# Substitutions in a nanobody designed against bacterial thioredoxin

The target was a bacterial thioredoxin, a small redox protein, with this sequence: MVKQVTDATFASETKNGVVLIDFWAPWCGPCRIQGPILDELAAEMGDKVTIAKVDVDQNPATASKFGIMSIPTLMVKKDDKVVETLVGVHRKEQLASILEKYL

The starting design was this nanobody: QVQLQESGGGLVQAGGSLRLSCAASERIGSFMPMGWFRQGPGKEREFAAAIILSGSSTYYADSVKGRFTISRDNDKNTVYLQMNSLKPDDTAVYYCAAPKRIIAYGNFDVSDFDYWGQGTQVTVSS

A model of the two together, with the target as the first chain:
Amino acid sequence: MVKQVTDATFASETKNGVVLIDFWAPWCGPCRIQGPILDELAAEMGDKVTIAKVDVDQNPATASKFGIMSIPTLMVKKDDKVVETLVGVHRKEQLASILEKYL
Amino acid sequence: QVQLQESGGGLVQAGGSLRLSCAASERIGSFMPMGWFRQGPGKEREFAAAIILSGSSTYYADSVKGRFTISRDNDKNTVYLQMNSLKPDDTAVYYCAAPKRIIAYGNFDVSDFDYWGQGTQVTVSS
């Protein structure tokens, strides 16, 4: 299940393990394509990974902290370290392959 | 206010190469999207290339993919467009641009960008 995280919950919800974070906004057409892909990825990978979403309009501190200026941006963290940054829509199979590298 | 200045345009024979530069008047954040647009004779301004993060965060219009390479030097506040295998259809005024706000990736439109240079002419002779 994809978690919605906020400026208040980002640190605690993305601290441990392999985490994929989707920076998005409701007005972003490509973001609306990426969302369902992440729902499927979460269902397939289960507890192996954490998949989170950050609405950049509602959570400007988190967006600013990571310098997000283009969306969707997908960020992979492993044990609280950013290991990948991907801009634009990415296919489920590609994301699964990337996440597997850090498991 | 950010001011952008393009340079490096000129006349070049088909098949040739040019490198465009876009200098910013003040330091721009490392993750500020920077784009190149172009306007050919009698045409509307169209997207050519963008760079968001150094290295792998580049995007190209289909018409220039494989021939143009965008890069940036953050220490010099400069973005480059290396144009290879130039064709007469590449003849245009080339504009450097940057947004003021978060933008959606892909389908980069003129309306997504707020800061513009004055342009540099590239003419590709047959």

All structures and binding outcomes described here came from computer prediction, and none was measured. Residues are numbered sequentially along each chain, without an antibody numbering scheme.

The starting nanobody used all three of its binding loops. CDR3 lay along the target's loop at Met69, Ser70 and Ile71. Its Ile103 formed backbone-to-backbone hydrogen bonds with Met69 and Ile71, and its Tyr105 formed another with Ile71. The side chain of binder Ile102 rested against target Val56, Met69 and Ile71, while Tyr105 covered target Val87 and Gly88.

In CDR1, Phe31 touched the target's Gly67, and Met32 and Pro33 its Met69. In CDR2, Ile52 met the target's Ser70 and Val87, and Leu53 its Thr85 and Val87. Each mutant was built on the current lead, the best design up to that point, and compared with it.

Mutant 1. One would expect G29P+F31N+I52P to bind more tightly than the starting design. Where binder Phe31 had only leaned on target Gly67, Asn31 hydrogen-bonded to that residue's backbone and touched Met69. A small amide suits exposed backbone, to which a phenyl ring offers no conventional hydrogen bond. Binder Pro52 kept target Val87 but let go of Ser70, and Pro29 made no lasting contact. The mutant also carried N107D, and binder Asp107 gained a contact with target Pro30. No single substitution could be credited, and all four passed into the current lead.

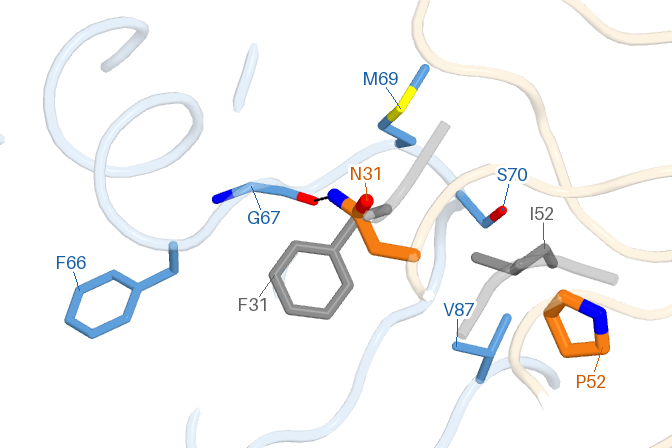
F31N and I52P near target Gly67, Met69, Ser70 and Val87, with old side chains in gray, new ones in orange and target residues in blue. The close-ups each come from a single predicted structure, whose polar contacts are dashed; the text goes by what most predictions agree on, which may be fewer bonds.

Mutant 2. The predicted effect of S56D on affinity was beneficial. Neither serine nor aspartate at this CDR2 position held a steady contact with the target. Elsewhere, binder Tyr105 traded its contact with target Ser70 for one with Gly88, but that hardly explained the gain. Asp56 was carried forward.

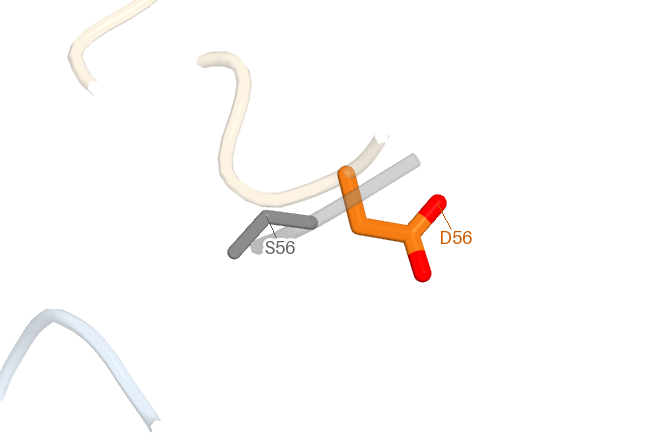
S56D, with no target residue near enough to be drawn.

Mutant 3. P52D+L53T+S57N+P99R left the nanobody a far weaker binder in the prediction, with no reliable placement on the target. In the current lead, Pro52 and Leu53 had both rested on target Val87, while Ser57 grazed that residue and Pro99 grazed target Met69. Surrounding a valine with charged and polar groups may have been costly, as may the removal of two loop-stiffening prolines. The current lead stayed.

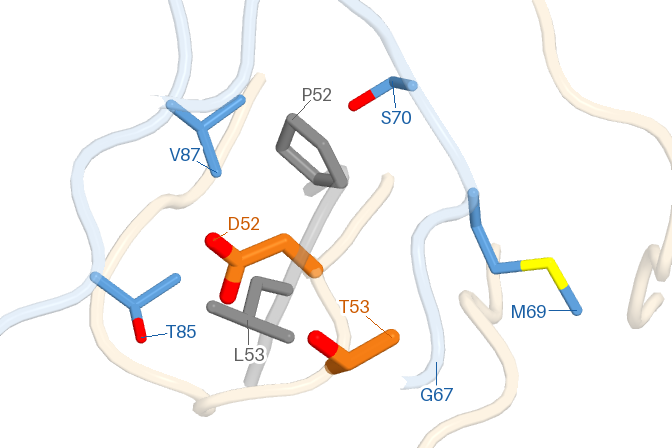
L53T and P52D, with target Met69, Ser70, Thr85 and Val87.

Mutant 4. With M32A+M34I+D114G, predicted binding went down. None of the three original residues had a steady target contact in the current lead, and only Ala32 gained one, with target Met69. CDR1 rearranged its grip: Pro33 lost Met69, and Asn31 exchanged its hydrogen bond to target Gly67 for bonds to Met69 and Ser70. These exchanges did not point to a culprit, and the mutant was set aside.

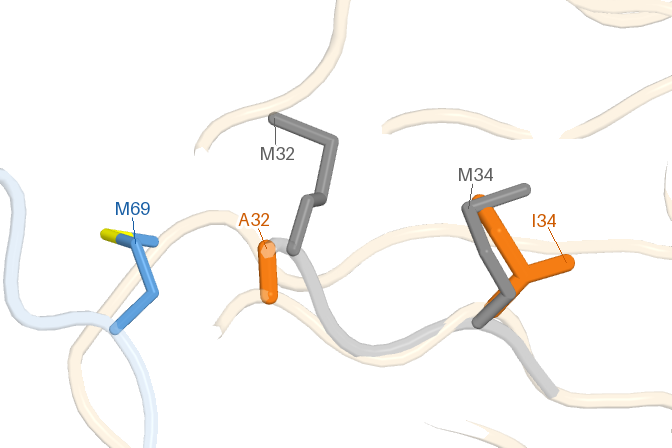
M32A and M34I near target Met69, with the old binder laid onto the new pose.

Mutant 5. N31F+I102V+A104M+Y105R was a large predicted regression from the current lead, and no dependable complex emerged. Phe31 removed the amide that had bonded to target Gly67, and Val102 shortened the side chain lying against target Val56, Met69 and Ile71. Met104 added bulk where a small alanine had met target Cys28. Arg105 put a charge where a ring had covered target Val87 and Gly88. Any of these could have contributed, and none was kept.

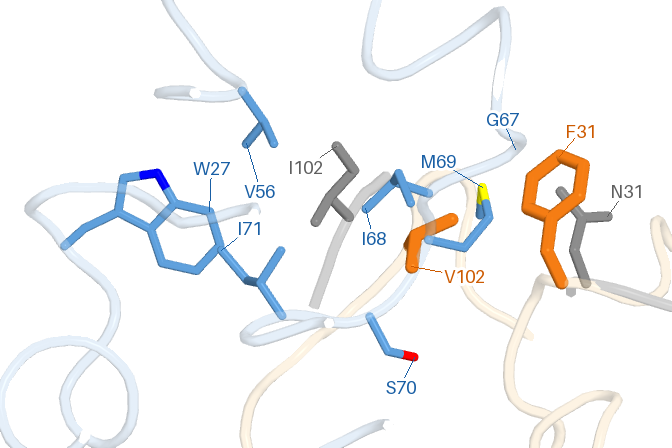
I102V and N31F near target Trp27, Val56, Gly67, Met69 and Ile71, with the mutant laid onto the earlier design's pose.

Mutant 6. The computed outcome for I102W was strongly negative for binding. The binder's isoleucine had nestled among target Val56, Met69 and Ile71, and with tryptophan there the nanobody found no convincing position. Because this was a lone substitution, the loss belonged to position 102. Greasiness alone was evidently insufficient, and the broad, rigid indole probably did not fit the space. Ile102 stayed.

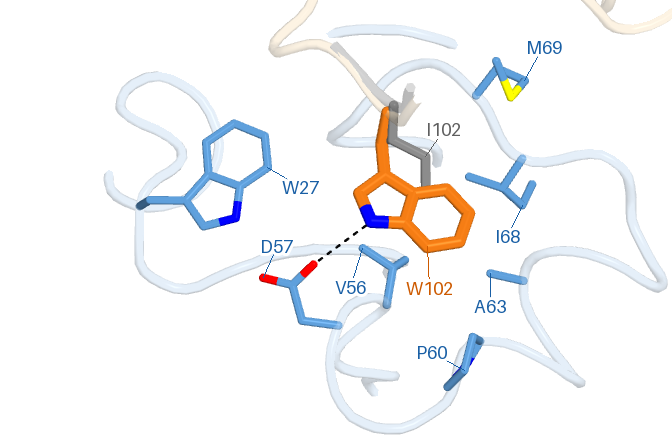
I102W, with target Trp27, Val56, Ile68 and Met69 among the residues drawn.

Mutant 7. P33G+I102V+I103T+Y105F would be expected to bind far more weakly than the current lead, and it could not be placed with confidence. Binder Pro33 had touched target Met69, Ile102 had occupied the hydrophobic patch, and Ile103 and Tyr105 had supplied the backbone pairing. Threonine and phenylalanine can make the same backbone bonds in principle. The combined loss of nonpolar surface and CDR1 rigidity was therefore a plausible cause, though an untested one. The current lead was unchanged.

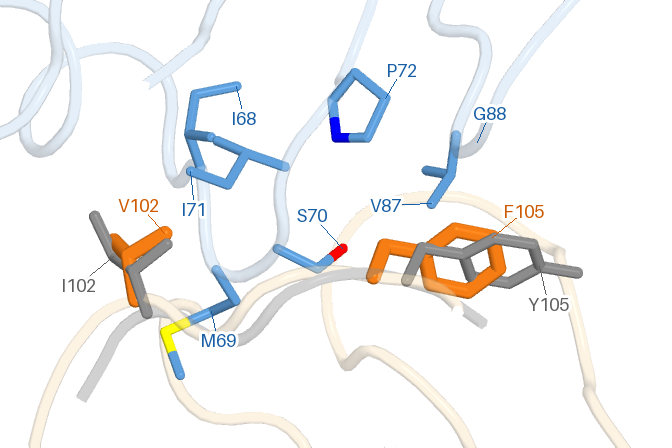
I102V and Y105F, with target Met69, Ser70, Ile71, Val87 and Gly88.

Mutant 8. The modelled effect of P33N+S57K+Y105T on affinity was severely detrimental. Binder Asn33 still touched target Met69, and Lys57 only brushed target Thr85 and Val87. Thr105, however, lost the tyrosine's contacts with Val87 and Gly88 and its backbone bond to target Ile71. The nanobody shifted, and its Asn31 lost the bond to target Gly67. The ring may have helped hold CDR3 in register, although its removal was not tested alone. Nothing was carried forward.

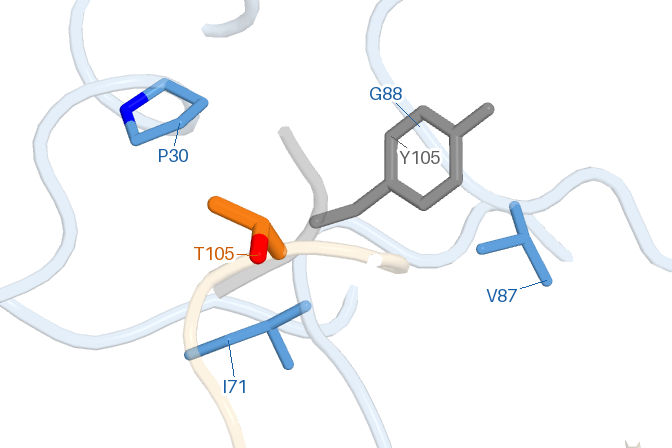
Y105T, with target Pro30, Ile71, Val87 and Gly88.

Mutant 9. M32A by itself left the nanobody a weaker predicted binder. Ala32 touched target Met69, which the binder's methionine had not steadily done in the current lead. Binder Ser57 also gained a hydrogen bond to the backbone of target Val87, and Ala104 and Tyr105 reached target Pro30 and Ser70, respectively. The added contacts did not account for the decline, a reminder that more contacts need not mean a better design. The current lead stood.

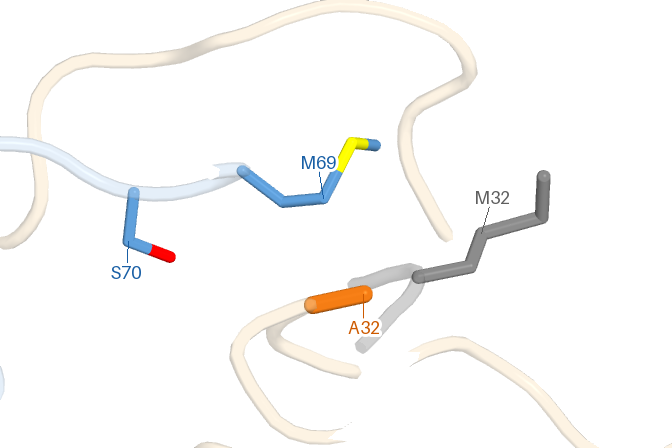
M32A, with target Met69 and Ser70.

Mutant 10. For I28L, computed binding went down. Neither isomer at this CDR1 position made a lasting target contact. Nearby, binder Met32 settled on target Met69, and Asn31 lost its bond to Gly67 while its backbone bonded to target Ser70. Moving the side-chain branch may have altered the loop's shape, but the contacts gave no clear reason for the loss. The mutant was not adopted.

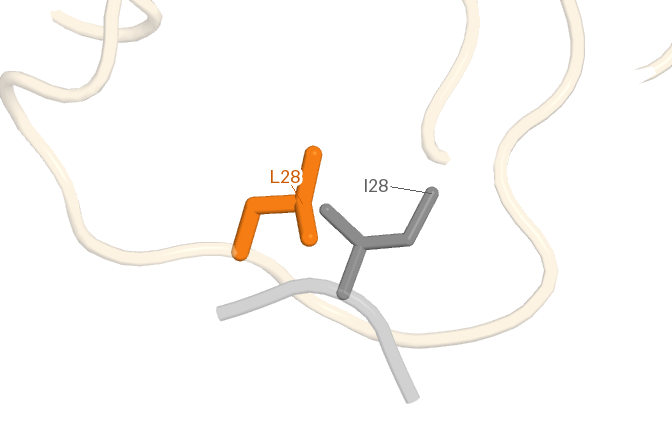
I28L, with no target residue within drawing distance.

Mutant 11. Against the current lead, P52V+I102T+Y105R was a steep predicted regression, without a trustworthy bound position. Val52 replaced the proline resting on target Val87. Thr102 brought a hydroxyl into the patch at target Val56, Met69 and Ile71, and Arg105 again replaced the ring with a charge. Polar groups on these largely nonpolar surfaces were a likely liability, though their effects could not be separated. The current lead was retained.

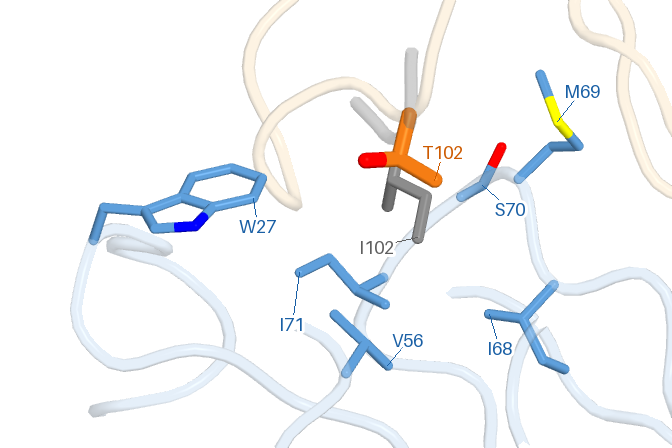
I102T near target Trp27, Val56, Met69 and Ile71, with the mutant laid onto the earlier design's pose.

Mutant 12. The computed outcome for I28L+M32A+L53W was positive for binding. Binder Ala32 and Pro29 both met target Met69. Asn31 gave up target Gly67, touched Ile68 and hydrogen-bonded to the backbone of Met69. Leu28 made no steady contact, and neither did Trp53, although Leu53 had rested on target Val87. Since I28L and M32A had each fared worse alone, the gain presumably came from L53W or from the combination, perhaps through loop shape. All three entered the current lead.

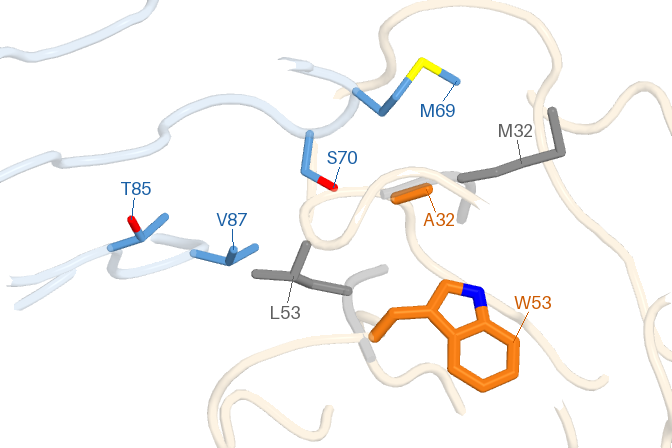
M32A and L53W, with target Met69, Ser70, Thr85 and Val87.

Mutant 13. One would expect Y105W to bind more weakly than the new current lead. Trp105 kept the tyrosine's contacts with target Ser70, Val87 and Gly88, along with the backbone bond to Ile71. The differences lay in CDR1, where Pro29 lost target Met69, and Asn31 lost Ile68 and its bond to Met69 while touching Gly67 again. The larger ring may have nudged the nanobody enough to loosen that loop. Tyr105 stayed.

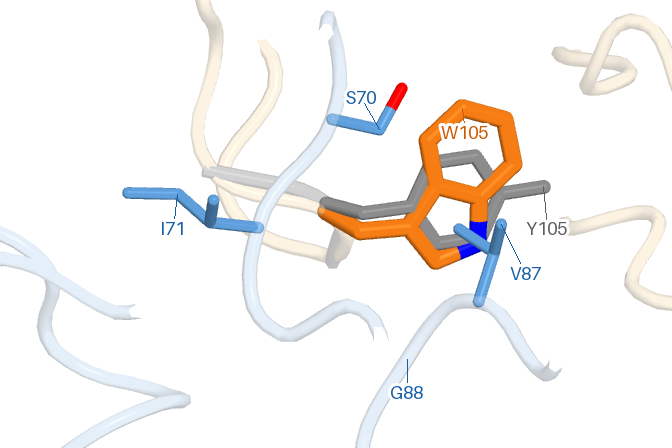
Y105W, with target Ser70, Ile71, Val87 and Gly88.

Mutant 14. The predicted effect of A32S+A104G+G106R on affinity was sharply detrimental, and no credible complex formed. Binder Ala32 had touched target Met69, Ala104 had met target Cys28 and Pro30, and Gly106 had just grazed Pro30. The substitutions made the first contact polar, deleted the methyl of the second and put a long charged chain at the third. Either lost packing or crowding could have been responsible. None was kept.

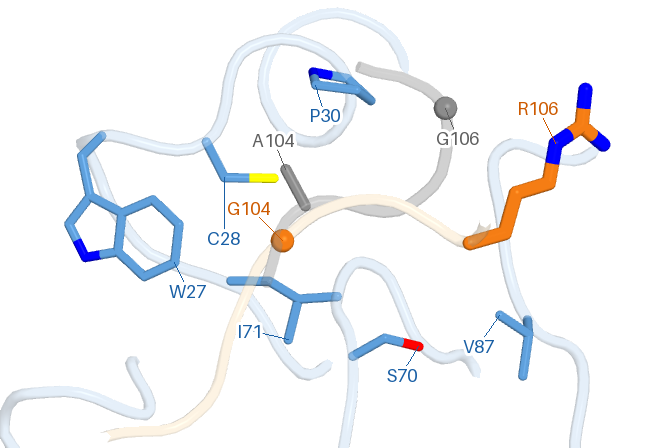
A104G and G106R, with target Trp27, Cys28, Pro30 and Ile71.

Mutant 15. D114G left the nanobody a weaker binder in the model, although neither residue at this CDR3 position steadily touched the target. Binder Asn31 lost a hydrogen bond to target Thr73 and regained the one to Gly67, while Ser57 and Tyr105 lost their packing on target Val87 and Ser70, respectively. Glycine may have loosened the base of CDR3, which would also fit mutant 4. Asp114 was retained.

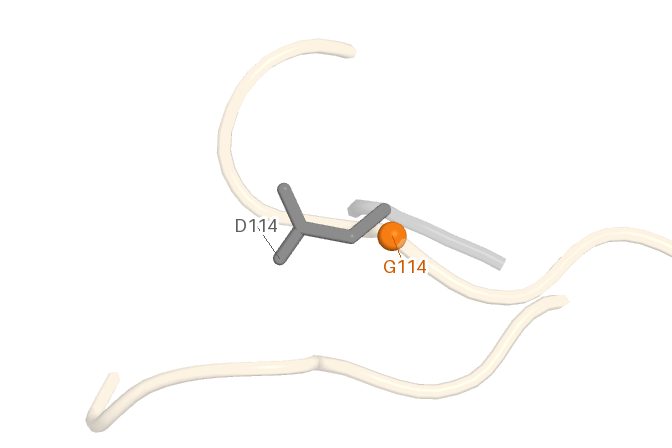
D114G, with no target residue close enough to appear.

Mutant 16. With N31Q+Y105F+D107N, predicted binding fell steeply. Binder Asn31 had hydrogen-bonded to target Met69, Ser70 and Thr73, whereas Gln31 merely skimmed Phe66, Gly67 and Met69. Its extra methylene probably put the amide out of register. Binder Phe105 kept the backbone bond to target Ile71 but lost Gly88, and Asn107 lost target Pro30. The blame could not be divided among them, and the current lead stood.

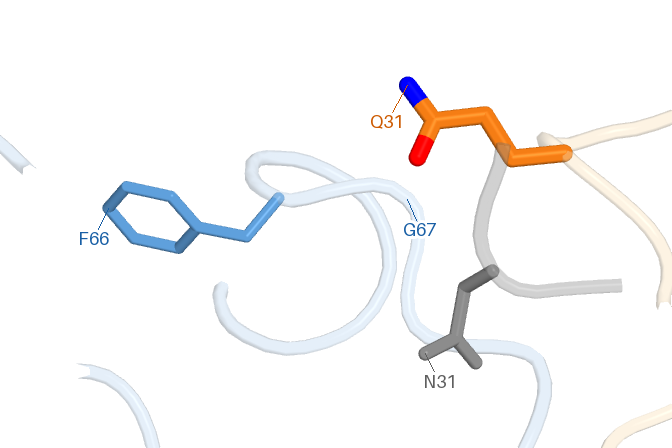
N31Q near target Phe66 and Gly67, with the old binder laid onto the new pose.

The best design overall was mutant 12, which carried I28L+G29P+F31N+M32A+I52P+L53W+S56D+N107D. It was predicted to bind far better than the starting design, with a confidently modelled interface.

Its sequence was: QVQLQESGGGLVQAGGSLRLSCAASERLPSNAPMGWFRQGPGKEREFAAAIPWSGDSTYYADSVKGRFTISRDNDKNTVYLQMNSLKPDDTAVYYCAAPKRIIAYGDFDVSDFDYWGQGTQVTVSS

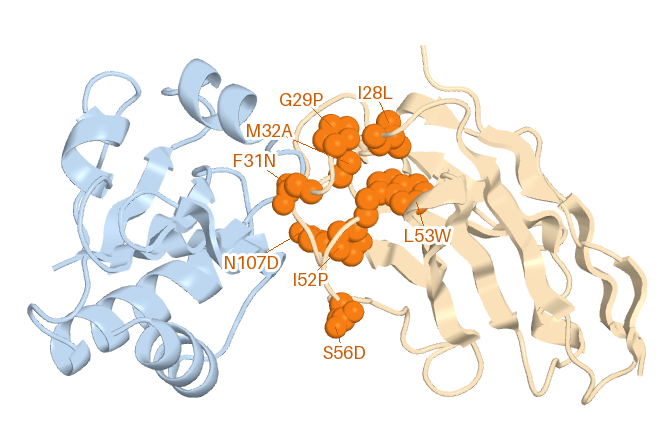
The whole final complex, with the target in pale blue, the binder in pale orange and the side chains that differ from the start as orange spheres.

For this target, the predictions favored a CDR3 whose residues 103 and 105 paired their backbone with target Met69 and Ile71. Binder position 102 was best served by isoleucine, a medium-sized aliphatic side chain set against target Trp27, Val56, Met69 and Ile71. Position 105 did best with tyrosine over target Ser70, Val87 and Gly88. A small Ala104 lay against target Cys28 and Pro30, with Asp107 also meeting Pro30.

Around that core, the favored design had a short amide, Asn31, bonding to the target's Met69 and Ser70 backbone and to Thr73. Compact nonpolar residues, Pro29 and Ala32, lay on target Met69, although Ala32 appeared in an improved design only alongside Leu28 and Trp53. Binder Pro52 and Ser57 held target Val87.

The predictions disfavored tryptophan at binder positions 102 and 105 and glycine at 114, each tested alone. On the weaker evidence of combined substitutions, they also argued against shrinking residue 102 or making it polar, removing the ring at 105, replacing Asn31 or Ala104, and putting charge against target Val87. Residues without steady target contacts, such as binder Asp56 and Asp114, also affected predicted binding, so they should not be treated as free to change.